Designing a minibinder against a Nocardia SCP2 domain protein

The binder covers a largely helical surface of the SCP2 sterol-binding domain-containing protein from Nocardia, where aromatic and aliphatic side chains lie among charged ones. All structures and binding effects here come from scoring computer-generated interfaces, and none is measured.

Target sequence: MLAKRLRQFERAGLIDKVGSEYLLTAAGRESEPILFGLGEWGARWTFGEPQPEELDAGLLVWWMHSRLDTSTFPGKRHVLCVRFTDDFRCYWIVVESGVPSVCDADPGYPVDVTISSDVESLYQVWLGRIPLSHAMRTGRVEFTGPTALTRRMPSVLQLSPVAGYADPVVRAS

Starting binder, 79 residues in four helices: RFRRWLRFFRSLESGDISISEIVEYLDRLYPDSELSDFLKVLVAIFIEDNKGNPKRPSDLFEIATHALAGLSRIEERLD

Modelled complex:
């Protein structure tokens, strides 16, 4: 499959093979906005497509961790636990010196903030489809922990790259 | 298992991953159709081109999953 597709892309002028590497041509690079457009379209109009529940929750936590704004965290280490009410697993995001990483087993550190939600509600927030402030007021997403940290969570959590197609997270009211 | 996916995601972030591995994991999520195969390969090439920026590969992978979800739903309805 892969070798055939790479040859097709090369024949179409989208990539060039240079030695053992493949490089995008100008024509290939011009397809990037089209790729992002398909992603935005898929996120906007086909949201709710089921995936295996374990993977869907894990993918969401991975995407969230990759875009965290940790600049306001005061300590050397902070631990967030993402607890899904419709999943028997908890996922941990360990932020060390501003660098987040994901664990699917208890890392052995005290948890600073627990993020409690069902997978769909948190996914909707991630995609910018419902404001985080609304999800918090309605109990769909809940932060538990010291007020100094939970108060920061709305600024720590960023949105998906596709959320720019939908409005950004609305300010708390 | 998610543990195997976690190793993949870490490799994606670090850039220590091949085009073949990226396509393999996209195939596990969306295993069907020639159109989705083109998209998987295209995304893998873009991820390769963006290995110098650790956030871009994750964003591209997410974009790909949304695009593939949309295409998969259309293909299911056509069958």
């Amino acid at each position: 499959m892969l070798a055939k597709r790479l040859r097709q892309f090369e024949r179409a002028g989208l990539i060039d093979k240079v030695g053992s590497e493949y490089l995008l041509t100008a024509a290939g690079r011009e397809s990037e906005p089209i790729l992002f457009g398909l992603g935005e379209w898929g996120a906007r109009w086909t949201f709710g497509e089921p995936q295996p529940e374990e993977l869907d929750a894990g993918l969401l936590v991975w995407w969230m961790h990759s875009r965290l704004d940790t600049s306001t965290f005061p300590g050397k280490r902070h631990v967030l636990c993402v607890r899904f009410t419709d999943d028997f697993r908890c996922y941990w995001i360990v932020v060390e010196s501003g660098v987040p990483s994901v664990c699917d087993a208890d890392p052995g550190y005290p948890v600073d903030v627990t993020i409690s939600s069902d997978v769909e509600s948190l996914y909707q927030v991630w995609l910018g489809r419902i404001p985080l402030s609304h999800a918090m007021r309605t109990g769909r997403v809940e932060f538990t922990g010291p007020t100094a940290l939970t108060r920061r969570m709305p600024s720590v959590l960023q949105l998906s790259p596709v959320a720019g197609y939908a409005d950004p997270v609305v300010r708390a009211s | 298992r998610f543990r195997r996916w976690l190793r993949f995601f870490r490799s994606l972030e670090s850039g220590d991953i091949s085009i073949s591995e990226i396509v393999e994991y996209l195939d596990r999520l969306y295993p069907d159709s020639e159109l989705s195969d083109f998209l998987k390969v295209l995304v893998a090439i873009f991820i390769e081109d963006n290995k110098g920026n650790p956030k871009r590969p994750s964003d591209l992978f997410e974009i790909a999953t949304h695009a593939l979800a949309g295409l998969s739903r259309i293909e299911e309805r056509l069958d």

Each variant is built on the reference, the best design so far, and its changes are dropped unless it becomes the new reference. In each Problem, the replaced residues are the binder's and their partners are the target's.

Problem: Phe9 in helix 1 lies against Leu59 and Trp62, and Thr65 in helix 4 against Trp63. What does F9L/T65F do?

Solution: Predicted affinity is about unchanged. Binder Leu9 keeps both partners, and Phe65 adds the target's Glu54 and Leu59, so extra contact need not bring a gain.

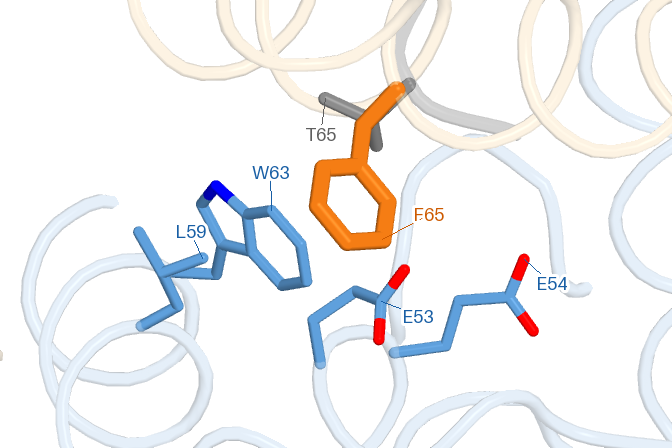
T65F, with the old side chain gray, the new one orange, and target Glu54, Leu59 and Trp63 blue. Throughout, dashed lines are the polar contacts of just the one model drawn; a bond that most other predictions lack is treated as absent in the text.

Problem: Glu34 in helix 3 only grazes Arg5, as Phe61 in helix 4 does Trp63. How does E34P/F61L fare?

Solution: The predicted effect is strongly positive, and this becomes the reference. Binder Pro34 has no steady partner, but Leu61 and Phe9 now pack against the target's Trp63. Leucine may fit better beside that ring, though neither change is tested alone.

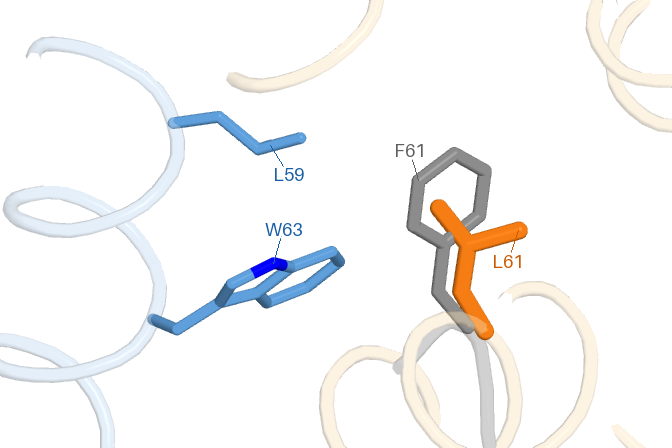
F61L beside target Leu59 and Trp63.

Problem: Arg1 contacts Asp56, Arg3 sits near the like-charged Arg89, and Val23 touches Leu2. Arg73 in helix 4 hydrogen-bonds to the Gly42 and Thr46 backbone and pairs with Glu54. What follows from R1Y/R3V/V23I/R73E?

Solution: The variant scores below the reference. All the new side chains merely brush the target. Binder Glu73 gives up the hydrogen bonds and salt bridge, a plausible cost.

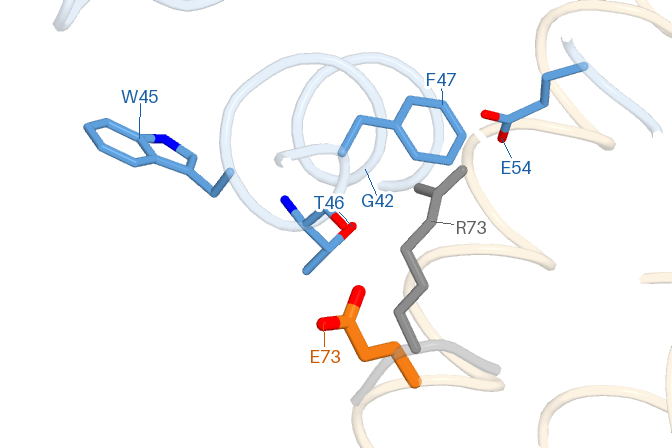
R73E with target Gly42, Thr46 and Glu54.

Problem: Leu60 rests on Phe36 and Ala67 on Leu38, while Arg1 and Arg73 engage Asp56 and Glu54. What about R1E/L60Q/A67I/R73K?

Solution: Predicted affinity falls sharply. Binder Glu1 makes no steady contact, Gln60 trades the target's Phe36 for a hydrogen bond to Glu32, and Ile67 spreads onto Leu35 and Gly39. Binder Lys73 bonds to the target backbone but loses Glu54. Lost hydrophobic packing and crowding may both contribute.

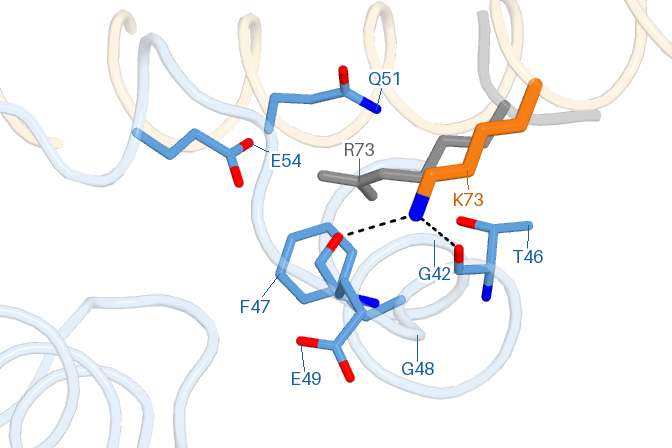
R73K with target Thr46, Glu49 and Glu54.

Problem: Phe9 covers Leu59, Trp62 and Trp63, and Ile45 in helix 3 meets Phe9, Ile15 and Leu24. Ser58 skims Ser66, and Ala67 touches Leu38. How does F9L/I45M/S58F/A67K compare?

Solution: It is expected to be a much weaker binder, and no reliable bound arrangement emerges. A long, charged lysine facing the target's Leu38 is one suspect.

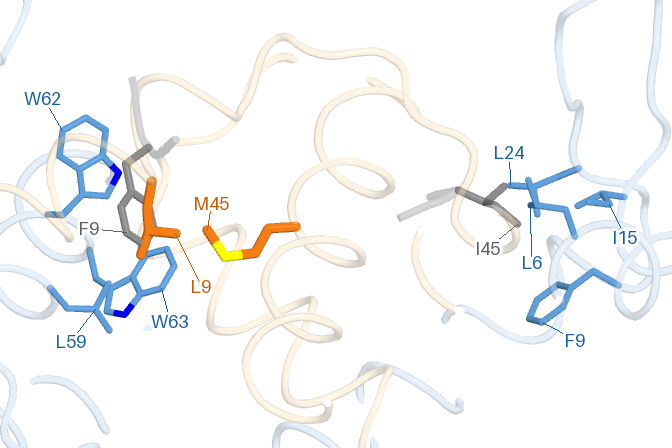
I45M and F9L laid onto the earlier pose, near target Phe9, Leu24 and Trp62.

Problem: Glu13 in helix 1 touches Trp62 and hydrogen-bonds to His65, and Val23 in helix 2 contacts Leu2. What comes of E13N/V23F?

Solution: The predicted effect is strongly negative. Binder Asn13 keeps the target's Trp62 but loses His65. Binder Phe23 still meets Leu2, yet its bulk may shift helix 2, since binder Asp27 loses its salt bridge to target Arg5.

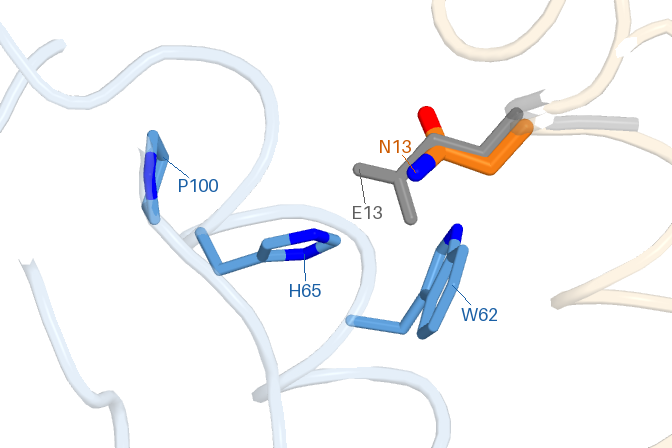
E13N with target Trp62 and His65.

Problem: Phe9 and Arg10 lean on Trp62, Asp27 pairs with Arg5, and Arg73 with Glu54. Where does F9I/R10S/D27F/R73E land?

Solution: It scores far below the reference. Binder Ile9 holds only the target's Trp62, Ser10 and Phe27 lack steady partners, and Glu73 stays by Thr46 and Phe47. Losing the salt bridges while thinning the cover over Trp62 probably adds up.

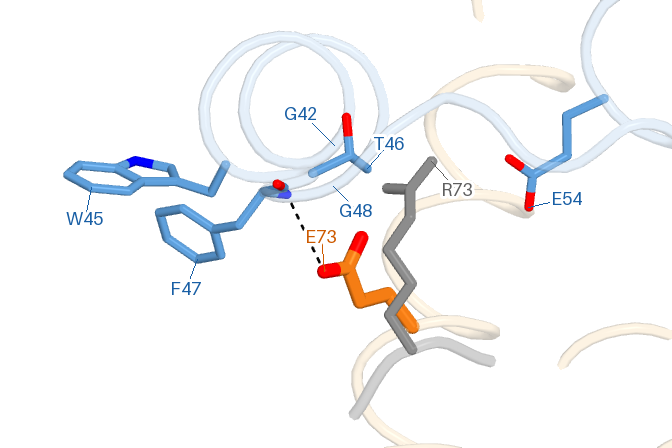
R73E with target Thr46, Phe47 and Glu54.

Problem: Arg1, in the opening loop, contacts Asp56, and Lys55 in helix 4 grazes Ser66 and Arg67. What is the effect of R1Y/K55Y?

Solution: The pair is predicted to diminish binding. Binder Tyr1 has no steady contact. Tyr55 reaches the target's Phe36 and hydrogen-bonds to Glu32, perhaps displacing binder Arg56, whose salt bridge to Glu32 disappears.

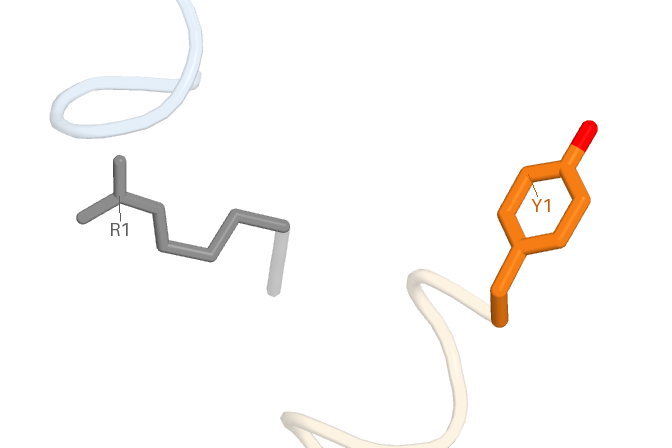
R1Y, with the old binder laid onto the new pose and no target residue near enough to draw.

Problem: Leu42 in helix 3 sits against Phe9, and Leu61 against Trp63. How does L42N/L61M do?

Solution: Predicted affinity falls. Binder Met61 keeps its partner, but Asn42 turns to hydrogen-bond with the target's Ser31, and binder Ile45 also leaves target Phe9. A polar amide likely suits this hydrophobic patch poorly.

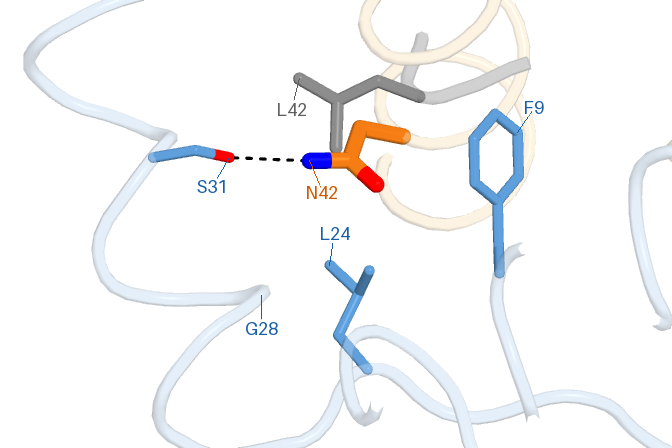
L42N with target Phe9 and Ser31.

Problem: Lys40 in helix 3 brushes Arg5, and Ile74 in helix 4 packs against Trp41 and Phe47. What happens with K40Q/I74W?

Solution: This is expected to be a weaker binder. Its Gln40 stays marginal, while Trp74 only skims the target's Trp41 and misses Phe47, suggesting that the big ring fits less well than isoleucine.

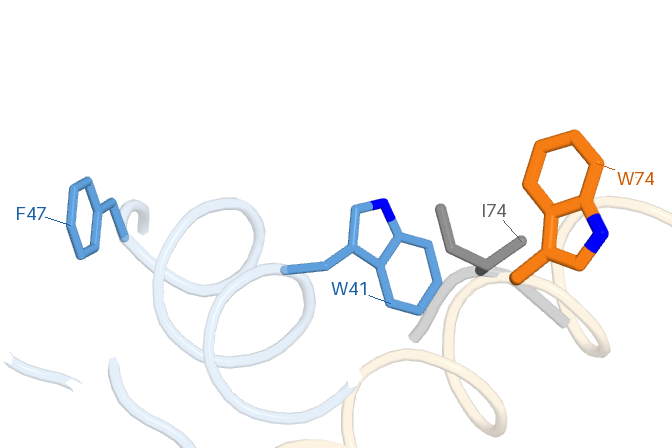
I74W with target Trp41 and Phe47.

Problem: Leu6 grazes Trp62 and Ala69 grazes Glu54, while Arg56 pairs with Glu32 and Arg77 bonds to the Phe47 backbone. What does L6N/R56L/A69D/R77V bring?

Solution: The predicted effect is negative. None of the new residues keeps a steady contact. The lost salt bridge may matter, as may placing an acid near the target's Glu54.

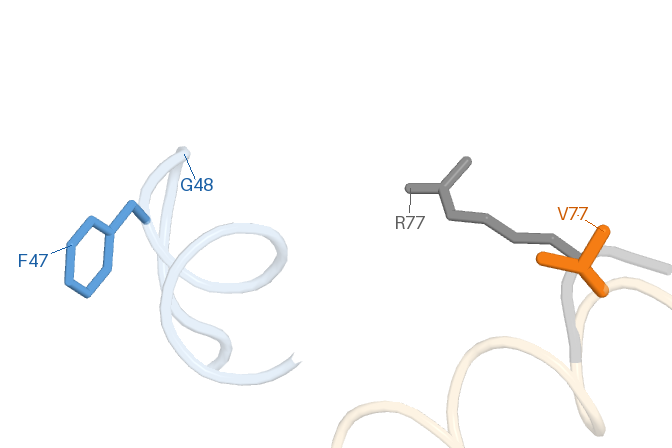
R77V beside target Phe47 and Gly48.

Problem: His66 in helix 4 lies on Gly39, Ala43, Leu127 and Val162. Arg1 contacts Asp56, Phe9 the Trp62 patch, and Arg77 Phe47. How does R1S/F9L/H66Y/R77A score?

Solution: It scores level with the reference. Binder Ser1 and Ala77 lose their partners and Leu9 keeps only the target's Trp62, while Tyr66 adds Phe47. Either that gain offsets the losses or they matter little.

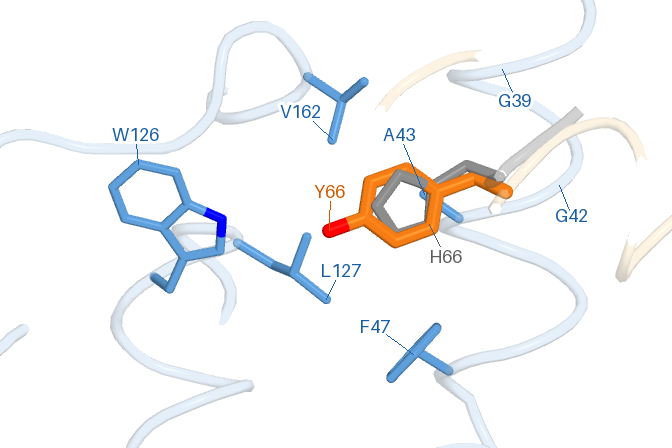
H66Y with target Gly39, Ala43, Phe47, Leu127 and Val162.

Problem: Arg1 touches Asp56, and Asp49 in helix 3 meets Leu24 and pairs with Arg29. Leu60 contacts Phe36, and Ile63 contacts Leu35, Phe36, Pro161 and Val162. What results from R1S/D49N/L60F/I63A?

Solution: The set is predicted to boost binding and becomes the reference. Binder Ser1 barely reaches the target, but Asn49 hydrogen-bonds to the strand backbone at target Tyr22 and Leu24. Binder Phe60 spans Glu32, Leu35 and Phe36, possibly using room freed by Ala63, which keeps only Phe36. The credit cannot be divided.

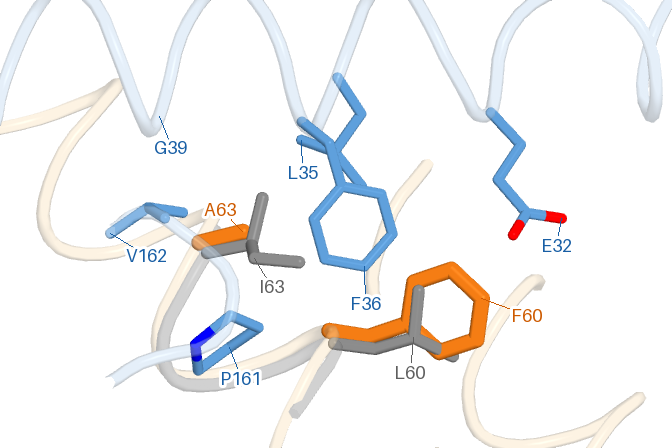
I63A and L60F with target Glu32, Leu35 and Phe36.

Problem: Val23 skims Leu2 and Arg5, and Phe38 in helix 3 covers Phe9 and Leu14. What does V23F/F38A do?

Solution: Predicted affinity falls steeply. Binder Phe23 packs against the target's Leu2, but Ala38 loses Leu14 and binder Ile45 slips off target Phe9. Removing the ring probably loosens this cluster, though V23F also appears in an earlier large loss.

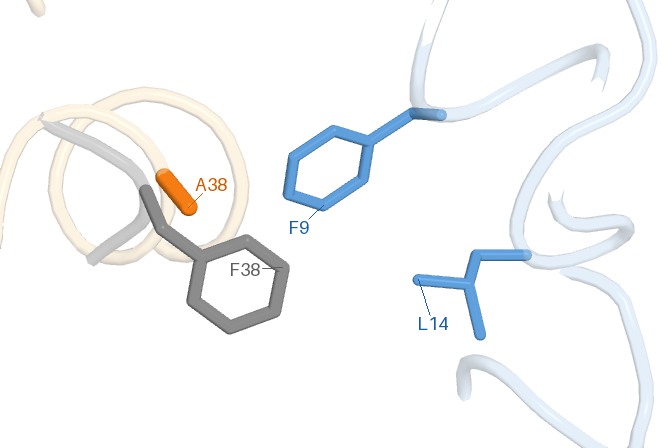
F38A with target Phe9 and Leu14.

Problem: Ile45 nestles among Leu6, Phe9, Ile15 and Leu24, and Phe46 lies on Leu24, Arg29 and Glu32. Asp59 pairs with Arg67, and Ala67 touches Leu38. What about I45F/F46E/D59Q/A67K?

Solution: The variant scores far below the reference, and its pose is too uncertain to read contacts from. The other variant without a dependable pose also carries A67K and replaces binder Ile45, so both positions are suspect.

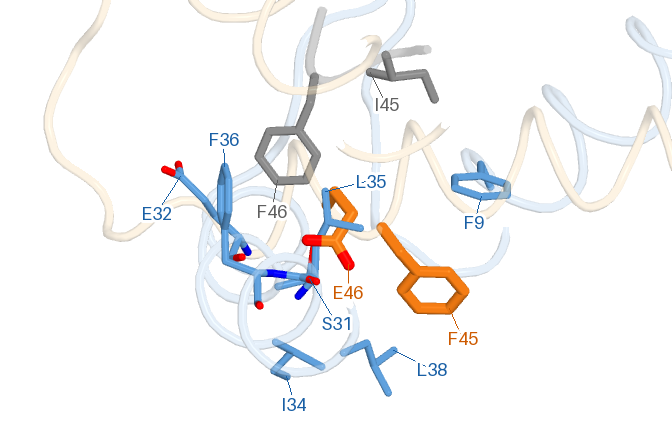
I45F and F46E laid onto the earlier pose, near target Phe9, Glu32 and Leu35.

Problem: Ile19 in helix 2 touches Leu2, Ile45 and Phe46 flank Leu24, and Asn49 bonds to the Tyr22 and Leu24 backbone. How does I19M/I45L/F46T/N49W fare?

Solution: It is expected to be a far weaker binder. Its Met19 and Thr46 make only glancing contact, and Leu45 loses the target's Leu24. Binder Trp49 lies on Leu23, Leu24 and Arg29 without the backbone bonds. The hold on this strand probably weakens.

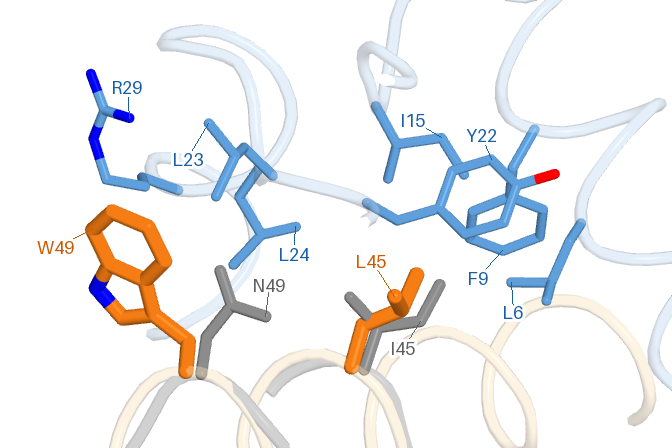
I45L and N49W with target Phe9, Tyr22, Leu24 and Arg29.

The best design carries R1S/E34P/D49N/L60F/F61L/I63A and scores far above the start, with a confidently predicted interface.

Final sequence: SFRRWLRFFRSLESGDISISEIVEYLDRLYPDSPLSDFLKVLVAIFIENNKGNPKRPSDFLEAATHALAGLSRIEERLD

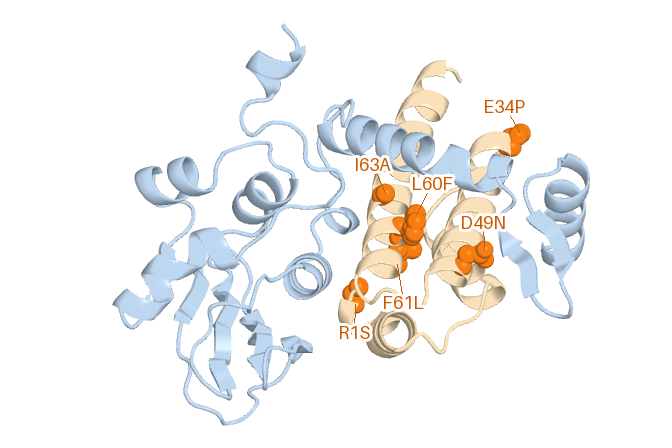
The final complex, with the target pale blue, the binder pale orange and changed side chains as orange spheres.

The predictions favor close-fitting hydrophobic side chains, although every inference rests on combined changes. Binder Phe38, Leu42, Ile45 and Phe46 cover the target's Phe9 and Leu24 patch. Binder Phe2, Phe9 and Leu61 cover the target's Leu59, Trp62 and Trp63, with leucine apparently tolerated at binder position 9. Along the target helix from Leu35 to Trp41, the favored binder residues are an aromatic at 60, small alanines at 63 and 67, and isoleucine at 74.

The predictions also favor matched polar partners: binder Asn49 with the target's strand backbone, and binder Glu13, Asp27, Arg56, Asp59 and Arg73 with target His65, Arg5, Glu32, Arg67 and Glu54, respectively. They argue against lysine at binder position 67, bulky rings at 23 or 74, polar residues at 42 or 60, and replacing Ile45, Phe46 or Arg73.